The target is a DUF3168 domain-containing protein.

Target sequence: MTGRQAFAHDAVLALASDGDDRVPGGEITVALCGSWSHEPPCPLAPHHTGARRSGAELTLRLLFAAAPGDEARVRALIEEALARGEGADPNGVRTSWRLLRAGPSPVRPEERDHAEHLLRS

Starting nanobody, numbered sequentially along the chain: DVQLVESGGGLVQAGGSLRLSCAASGFTYSNGIMYWGRQAPGKGREWVSGIGLISGRTYYADSVKGRFTISRDNAKNTLYLQMNNLKPEDTALYYCARWETSPPSRVYWGQGTQVTVSS

Computed backbone of the complex, before any changes:
């Protein structure tokens, strides 16, 4: 895939203690790829969403591979999926949240191997 | 059914300005993004600018940043692209699109409006 590069995007959500930490990342995958399933890598932007909970806050770290001309579109889709503030797991169980902040960030040195894997996808 | 109809294209001298409009109808509520793309003759499609329908945040390709401004009027259900300091390289068919982010994710796009920038 000529021209793909790796990018990172961070977000912080307010999510109730009984909310499902996986649902916001699932909504991102639906927004980018059309379904919750991600068996094959997403054609637009292969990606990984890491999630870490601290109390009522869920911190997301997105790594994605995209052509440079698609970077802005991918970031817009990520942020808009998170701004909607709700989603459902594959069984239809709903989770709600509030997007507190989101933005681009550089890929970190310790993420280099993971970024290389996404580029090969 | 969702319909997107572009207007405002035309012939303009380099350095000039145009404002494109995209009248949207048929969608049930705001989710996802709306965006402008363009396709020059013999070239692939290029993403130009987008706006989040919930967040209101705007996004631009590097090639147009600082020269183009995307906006929308929710009351008229219309998306705009203000294009300033136009260059011959901006010559293309400009199309409006909507990318839904809720399942099933769908992309709708219009027929486009031609922009031609002469030297």
């Amino acid at each position: 895939m000529t021209g793909r590069q790796a990018f990172a995007h961070d977000a912080v959500l307010a999510l109730a203690s009984d909310g499902d930490d996986r649902v916001p990342g699932g909504e991102i995958t639906v927004a980018l790829c059309g379904s919750w399933s991600h068996e094959p890598p997403c054609p637009l932007a292969p990606h990984h969403t890491g999630a870490r909970r601290s109390g009522a806050e869920l911190t997301l770290r997105l790594l994605f591979a995209a052509a440079p001309g698609d970077e802005a579109r991918v970031r817009a889709l990520i942020e808009e999926a998170l701004a909607r503030g709700e989603g459902a797991d594959p069984n239809g169980v709903r989770t709600s949240w509030r997007l507190l902040r989101a933005g681009p960030s550089p890929v970190r040195p310790e993420e280099r191997d993971h970024a290389e894997h996404l580029l090969r996808s | 059914d969702v319909q997107l109809v572009e207007s405002g294209g035309g012939l303009v001298q380099a350095g000039g300005s145009l404002r494109l409009s995209c009248a949207a109808s048929g969608f049930t509520y705001s989710n996802g993004i709306m965006y402008w793309g363009r396709q020059a003759p013999g070239k692939g499609r290029e993403w130009v600018s987008g706006i989040g329908l919930i967040s209101g945040r705007t996004y631009y390709a590097d090639s147009v940043k600082g020269r183009f401004t995307i906006s929308r009027d929710n009351a008229k259900n219309t998306l705009y692209l203000q294009m300033n300091n136009l260059k011959p390289e901006d010559t293309a068919l400009y199309y409006c699109a909507r990318w839904e982010t809720s399942p099933p994710s769908r992309v709708y796009w219009g027929q486009g409006t031609q922009v031609t920038v002469s030297s």

Every structure and binding effect described here is computed, and none has been measured at the bench.

The first step changes the binder's CDR3: Trp99 to Tyr, Thr101 to Leu and Ser102 to Tyr. After these edits, the binder is predicted to hold the target more tightly than the starting design does, and this variant becomes the baseline. Tyr99 keeps the hydrogen bond to the target's Ala31 backbone and the contact with Leu77, but gives up Leu44 and Arg73. Leu101 reaches target Glu80 as well as Ala31, and Tyr102 lies against target Arg84, which serine only grazed. The added packing may outweigh the contacts that binder Pro103 and Ser105 lose with target Val30, though no single edit can take the credit.

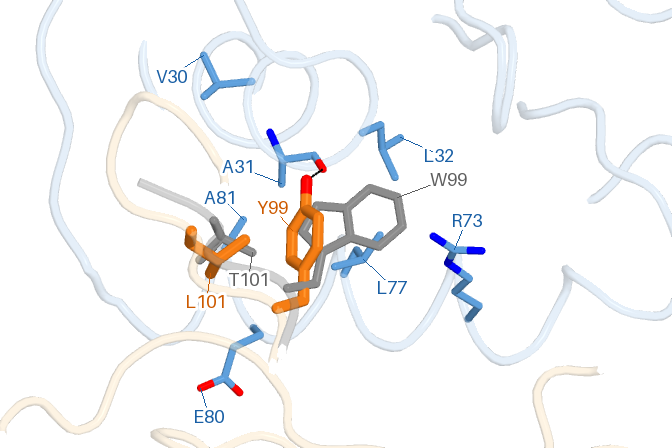
Trp99 to Tyr and Thr101 to Leu near target Ala31, Leu77 and Glu80, with old side chains gray, new ones orange and target residues blue. In every panel, a dashed line is a polar contact in that particular model; the description keeps to bonds found in a majority of the models.

Next comes Pro104 to Thr, also in CDR3. Once it is made, binding is expected to increase, and the edit joins the baseline. Neither residue touches the target consistently, so the contacts do not explain the gain.

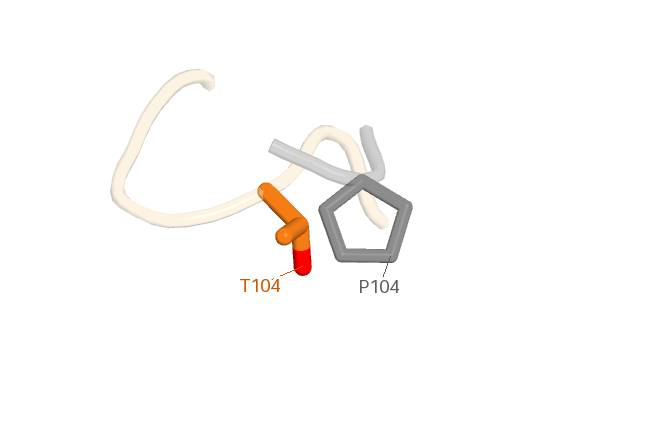
Pro104 to Thr, with no target residue near enough to draw.

If Gly32 to Gln goes ahead in CDR1, the baseline remains by far the better predicted binder. The glycine only brushes target Glu80, yet with glutamine the binder cannot be placed reliably. There may be no room for a side chain, or the loop may need a backbone shape that glycine adopts most easily.

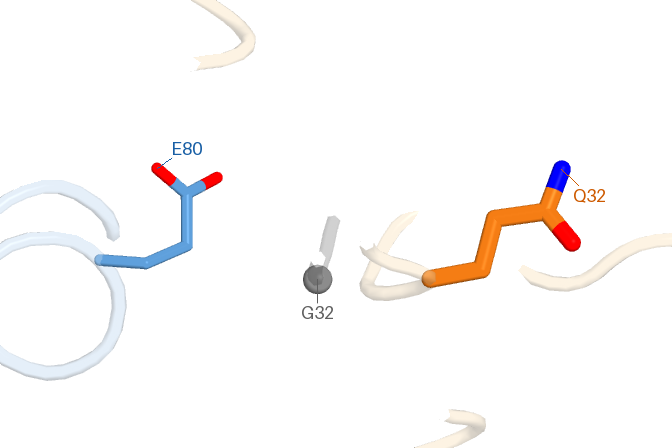
Gly32 to Gln beside target Glu80, overlaid on the earlier pose.

Combining Gly32 to Lys, Ile54 to Phe and Tyr102 to Gln across the binding loops strongly disfavors binding in the prediction. No dependable pose emerges. In the baseline, Ile54 rests on target Glu80, Ala83 and Arg84, while Tyr102 lies against target Arg84 and Glu27 and hydrogen-bonds to the latter. Disturbing either could hurt, but so could losing the glycine alone.

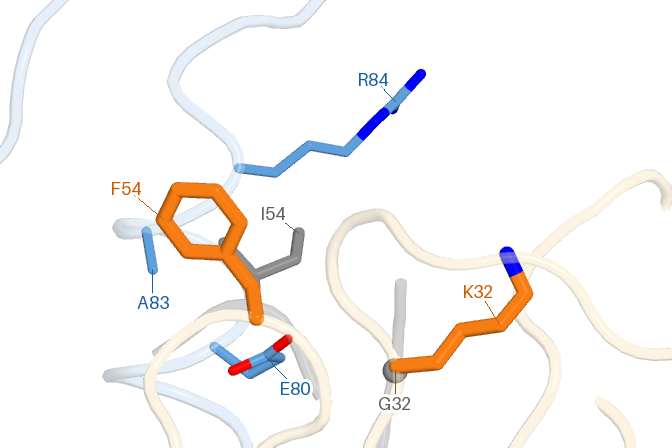
Ile54 to Phe and Gly32 to Lys, overlaid on the earlier pose near target Glu80, Ala83 and Arg84.

After Gly32 to His and Tyr102 to Glu, the modelled binder holds on far more loosely than the baseline. Its position on the target becomes uncertain. Glutamate would put a negative charge near target Glu27, where tyrosine offered a hydrogen bond, although that effect cannot be separated from the loss of Gly32.

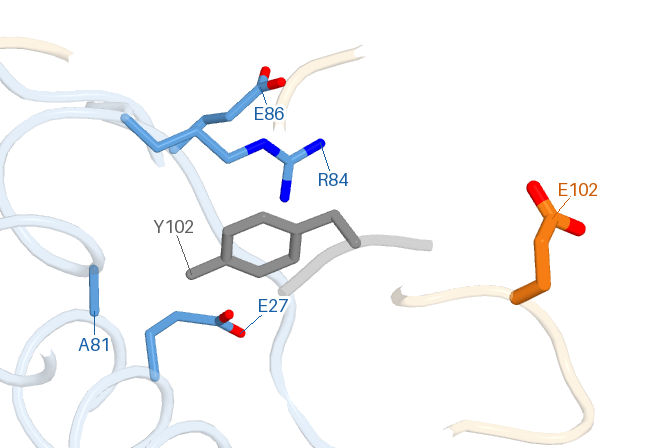
Tyr102 to Glu, overlaid on the earlier pose near target Glu27, Arg84 and Glu86.

Once Ile54 to Val, Arg57 to Tyr and Tyr59 to Met are made in CDR2, binding is expected to fall steeply. Val54 keeps its backbone hydrogen bond to target Glu80 but no longer reaches Arg84. Tyr57 and Met59 still lie along the target helix, the first on Arg75, Ala76 and Glu79, the second on Ala72, Arg73 and Ala76. However, target Glu79 loses its salt bridge from Arg57 and its hydrogen bond from Tyr59, and the arginine's bond to the target's Ala102 backbone also goes. Packing seems a poor substitute for these polar partners.

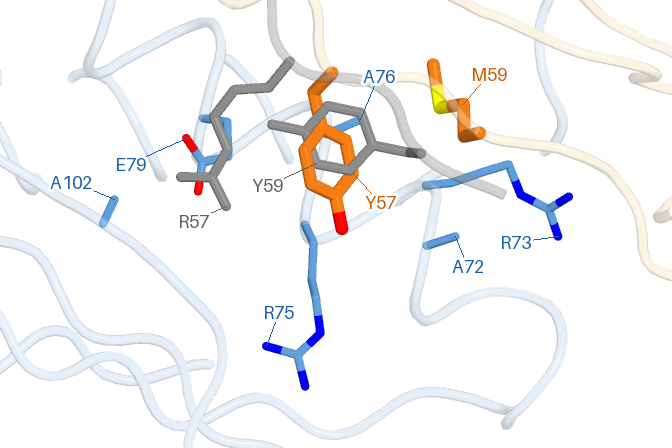
Tyr59 to Met and Arg57 to Tyr near target Ala72, Arg75, Ala76 and Glu79.

If CDR2 instead takes Gly52 to Asn, Leu53 to Arg and Ile54 to Tyr, the baseline is predicted to bind much better than the variant. No convincing arrangement of the complex is found. In the baseline, the backbone at binder positions 53 and 54 hydrogen-bonds to target Glu80, with Gly52 just alongside. Larger side chains could distort this cradle around the carboxylate.

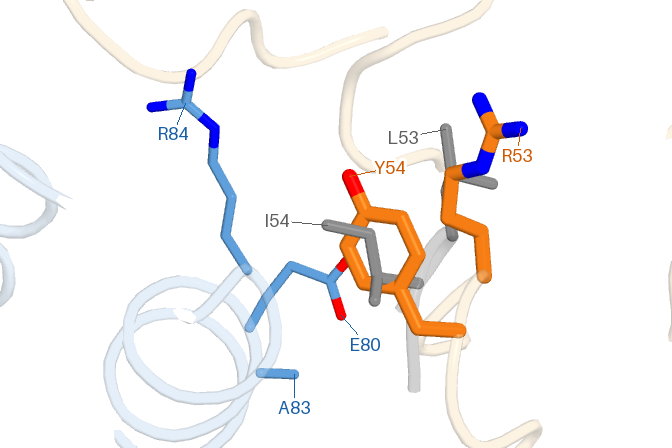
Ile54 to Tyr and Leu53 to Arg, overlaid on the earlier pose near target Glu80, Ala83 and Arg84.

On its own, Gly32 to Lys within CDR1 is computed to disfavor binding heavily. Lysine might look like a natural partner for nearby target Glu80, but the binder finds no settled position. Since neutral glutamine behaves the same way, space or backbone geometry is a likelier cause than charge.

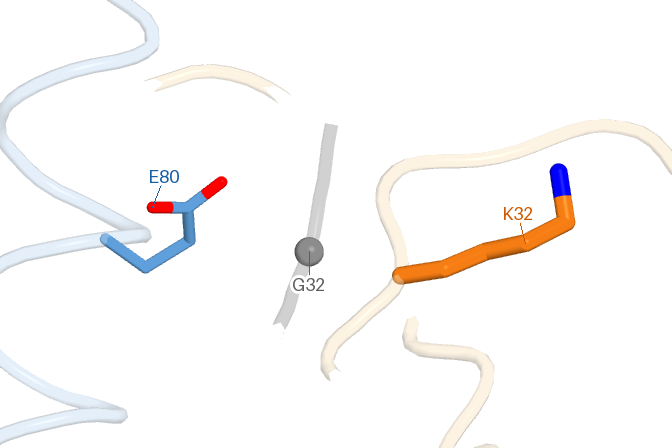
Gly32 to Lys beside target Glu80.

After Arg57 to Gln and Leu101 to Ser, the predicted grip is much looser than the baseline's. There is no trustworthy pose to inspect. Glutamine lacks the charge that pairs Arg57 with target Glu79, and serine lacks the nonpolar bulk that Leu101 sets against target Ala31 and Glu80. Either loss could be responsible.

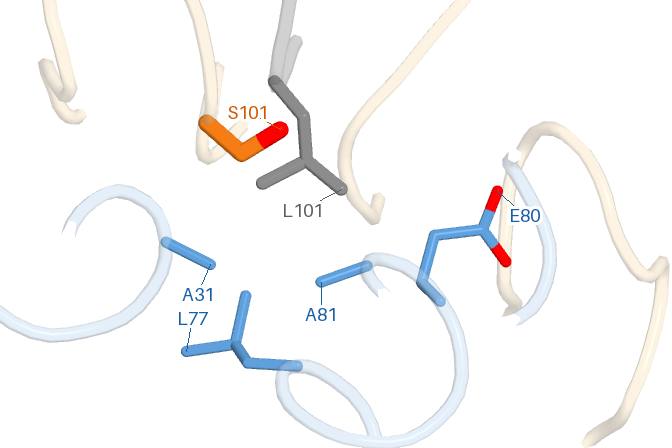
Leu101 to Ser near target Ala31, Leu77, Glu80 and Ala81.

With Leu53 to Ile and Ile54 to Tyr in place, binding is expected to drop far below the baseline. The complex is again poorly defined. Backbone hydrogen bonds to target Glu80 could in principle survive a change of side chain, but branching close to the backbone at 53, or a ring at 54, may bend the loop out of position.

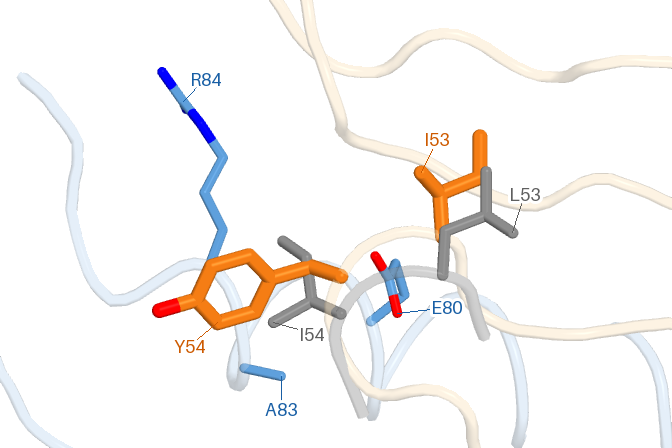
Ile54 to Tyr and Leu53 to Ile near target Glu80, Ala83 and Arg84.

If Gly52 to Arg is made alone, the baseline stays well ahead as the predicted binder, by a large margin. Like Gly32, this glycine hardly meets target Glu80, yet replacing it leaves no credible pose. Arginine probably crowds the turn that holds the glutamate, whatever its charge might offer.

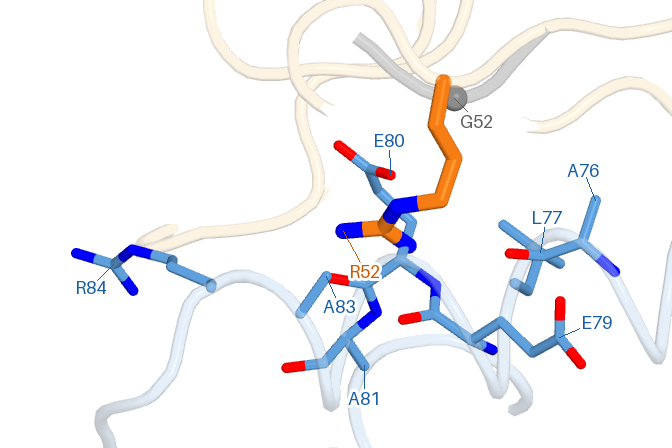
Gly52 to Arg, overlaid on the earlier pose near target Ala76, Glu79, Glu80 and Arg84.

Together, Gly32 to Phe, Ser55 to Asn and Tyr59 to Leu weigh heavily against modelled binding. The variant cannot be positioned with confidence. Ser55 normally hydrogen-bonds to target Glu80 through both backbone and side chain, and leucine cannot reproduce the bond from Tyr59 to target Glu79. With Gly32 also gone, their individual costs are unknown.

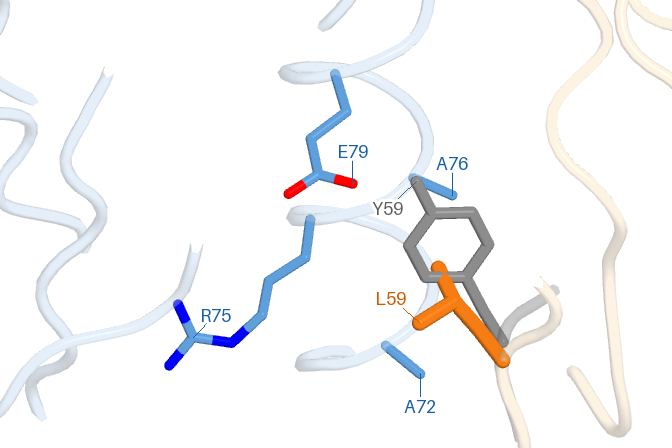
Tyr59 to Leu, overlaid on the earlier pose near target Arg75, Ala76 and Glu79.

After Tyr102 to Asp, the binder is predicted to hold on far more weakly than the baseline. Tyrosine's contacts with target Glu27 and Arg84 disappear, and aspartate makes no lasting ones, even with the arginine. The starting design manages with a small serine here, so repulsion from target Glu27 and Glu86 may add to the cost of losing the ring.

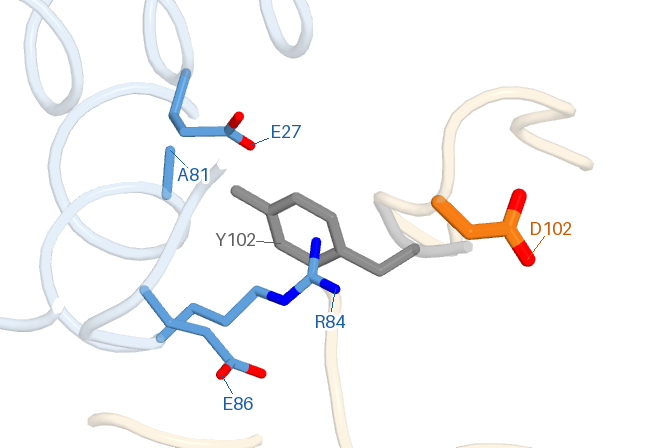
Tyr102 to Asp near target Glu27, Arg84 and Glu86.

Once Arg57 to Ile, Tyr59 to Val and Tyr99 to Leu are introduced, binding is expected to decrease. Ile57 touches target Ala76 and Glu79, and Val59 meets target Ala72 and Arg73, but the polar bonds to Glu79 are gone. Leu99 contacts target Ser35, giving up the Ala31 hydrogen bond and the packing on Leu77. The whole binder shifts, and its framework Trp47 leaves target Ala72, which suggests that the polar contacts help fix its alignment.

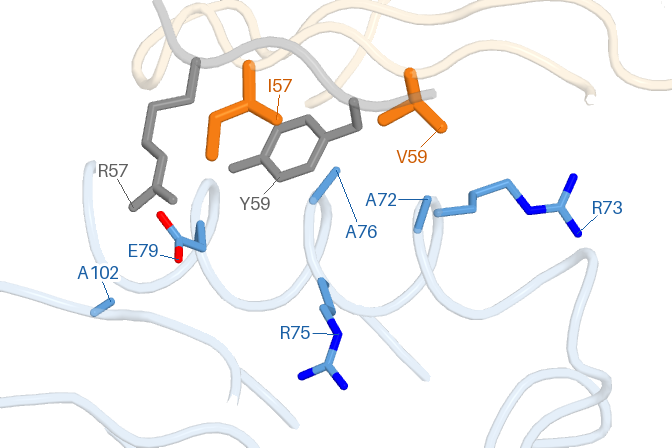
Tyr59 to Val and Arg57 to Ile near target Ala72, Arg73, Ala76 and Glu79.

If Gly32 to Ser and Arg57 to His go ahead, the baseline is predicted to be much the stronger binder. No clear binding mode remains. Histidine is shorter than arginine and mostly neutral, so it would be a weaker partner for target Glu79. Even serine may be too much at position 32, though this step does not isolate it.

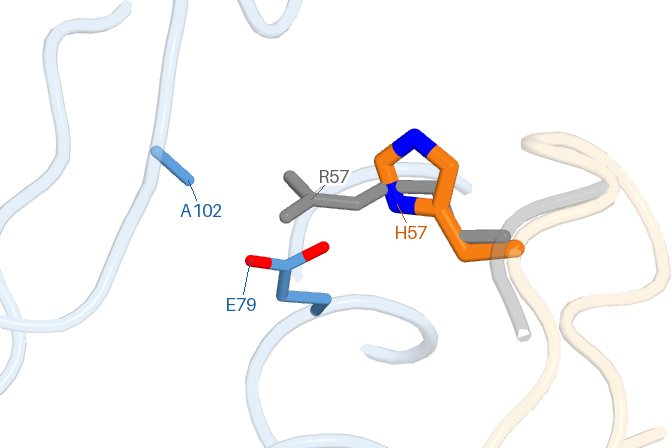
Arg57 to His near target Glu79 and Ala102.

Ser105 to Pro and Val107 to Glu, both within CDR3, are predicted to favor binding, and the pair enters the baseline. Pro105 settles against target Val30 and Gly34, where serine only skimmed Val30. Glu107 forms a salt bridge with target Arg73, whereas valine had no stable contact. Binder Tyr59 loses its contact with target Arg75, but the new packing and charge pairing together appear to more than compensate.

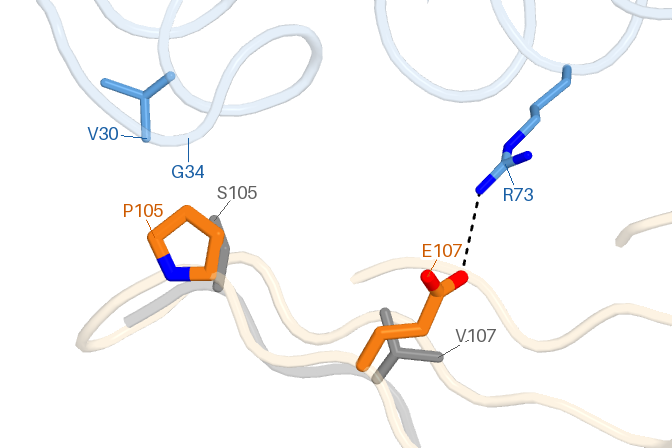
Ser105 to Pro and Val107 to Glu near target Val30, Gly34 and Arg73.

After Tyr99 to Trp and Pro105 to Ser, both returns to starting residues, the computed hold is far looser than the baseline's. Trp99 regains target Leu44 and Arg73 but lacks the hydrogen bond to the Ala31 backbone, which it did make in the starting design. Ser105 only grazes target Val30, Ala31 and Gly34. Either edit may contribute, and the fit of tryptophan seems to depend on the rest of the loop.

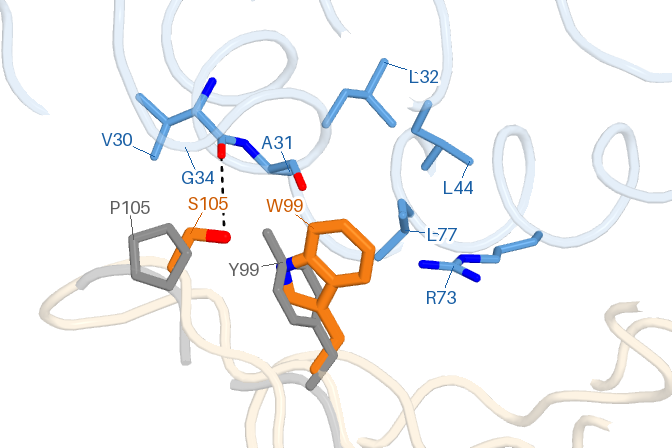
Tyr99 to Trp and Pro105 to Ser near target Val30, Ala31, Leu44, Arg73 and Leu77.

The best design overall carries Trp99 to Tyr, Thr101 to Leu, Ser102 to Tyr, Pro104 to Thr, Ser105 to Pro and Val107 to Glu. It is predicted to bind far better than the start, with a confidently modelled interface.

Final sequence: DVQLVESGGGLVQAGGSLRLSCAASGFTYSNGIMYWGRQAPGKGREWVSGIGLISGRTYYADSVKGRFTISRDNAKNTLYLQMNNLKPEDTALYYCARYELYPTPREYWGQGTQVTVSS

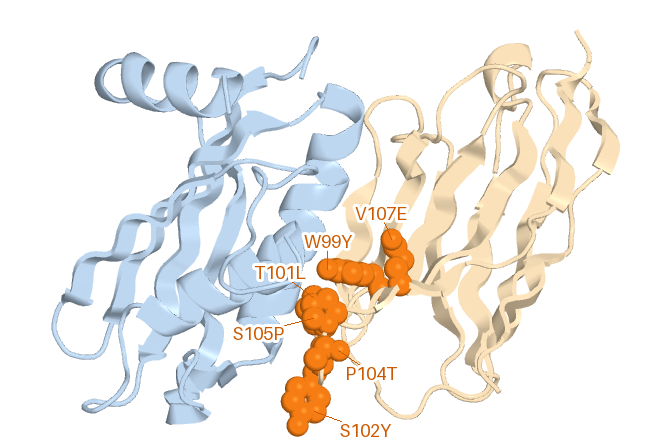
The final complex, with the target pale blue, the binder pale orange and side chains that differ from the start as orange spheres.

The predictions favor a binder that gives polar partners to the target's helical Glu79 and Glu80. Binder Arg57 and Tyr59 supply a positive charge and a hydroxyl for Glu79, while the backbone of residues 53 to 55 and the Ser55 side chain hold Glu80. Binder Ile33, Trp47 and Ile54 add nonpolar packing along the same helix.

In CDR3, where all the retained edits lie, they favor a hydrogen-bonding ring at 99 for the target's Ala31 backbone, leucine at 101 against target Ala31, Glu80 and Ala81, and tyrosine at 102 against target Arg84. They also favor proline at 105 on target Val30 and Gly34, together with an acid at 107 for target Arg73. Threonine at 104 helps without an evident contact.

The predictions argue against replacing binder Gly32 or Gly52, putting an acid at 102, or trading the polar partners of target Glu79 for packing alone. Aromatic residues at binder position 54 also look unpromising, although they appear only alongside other edits.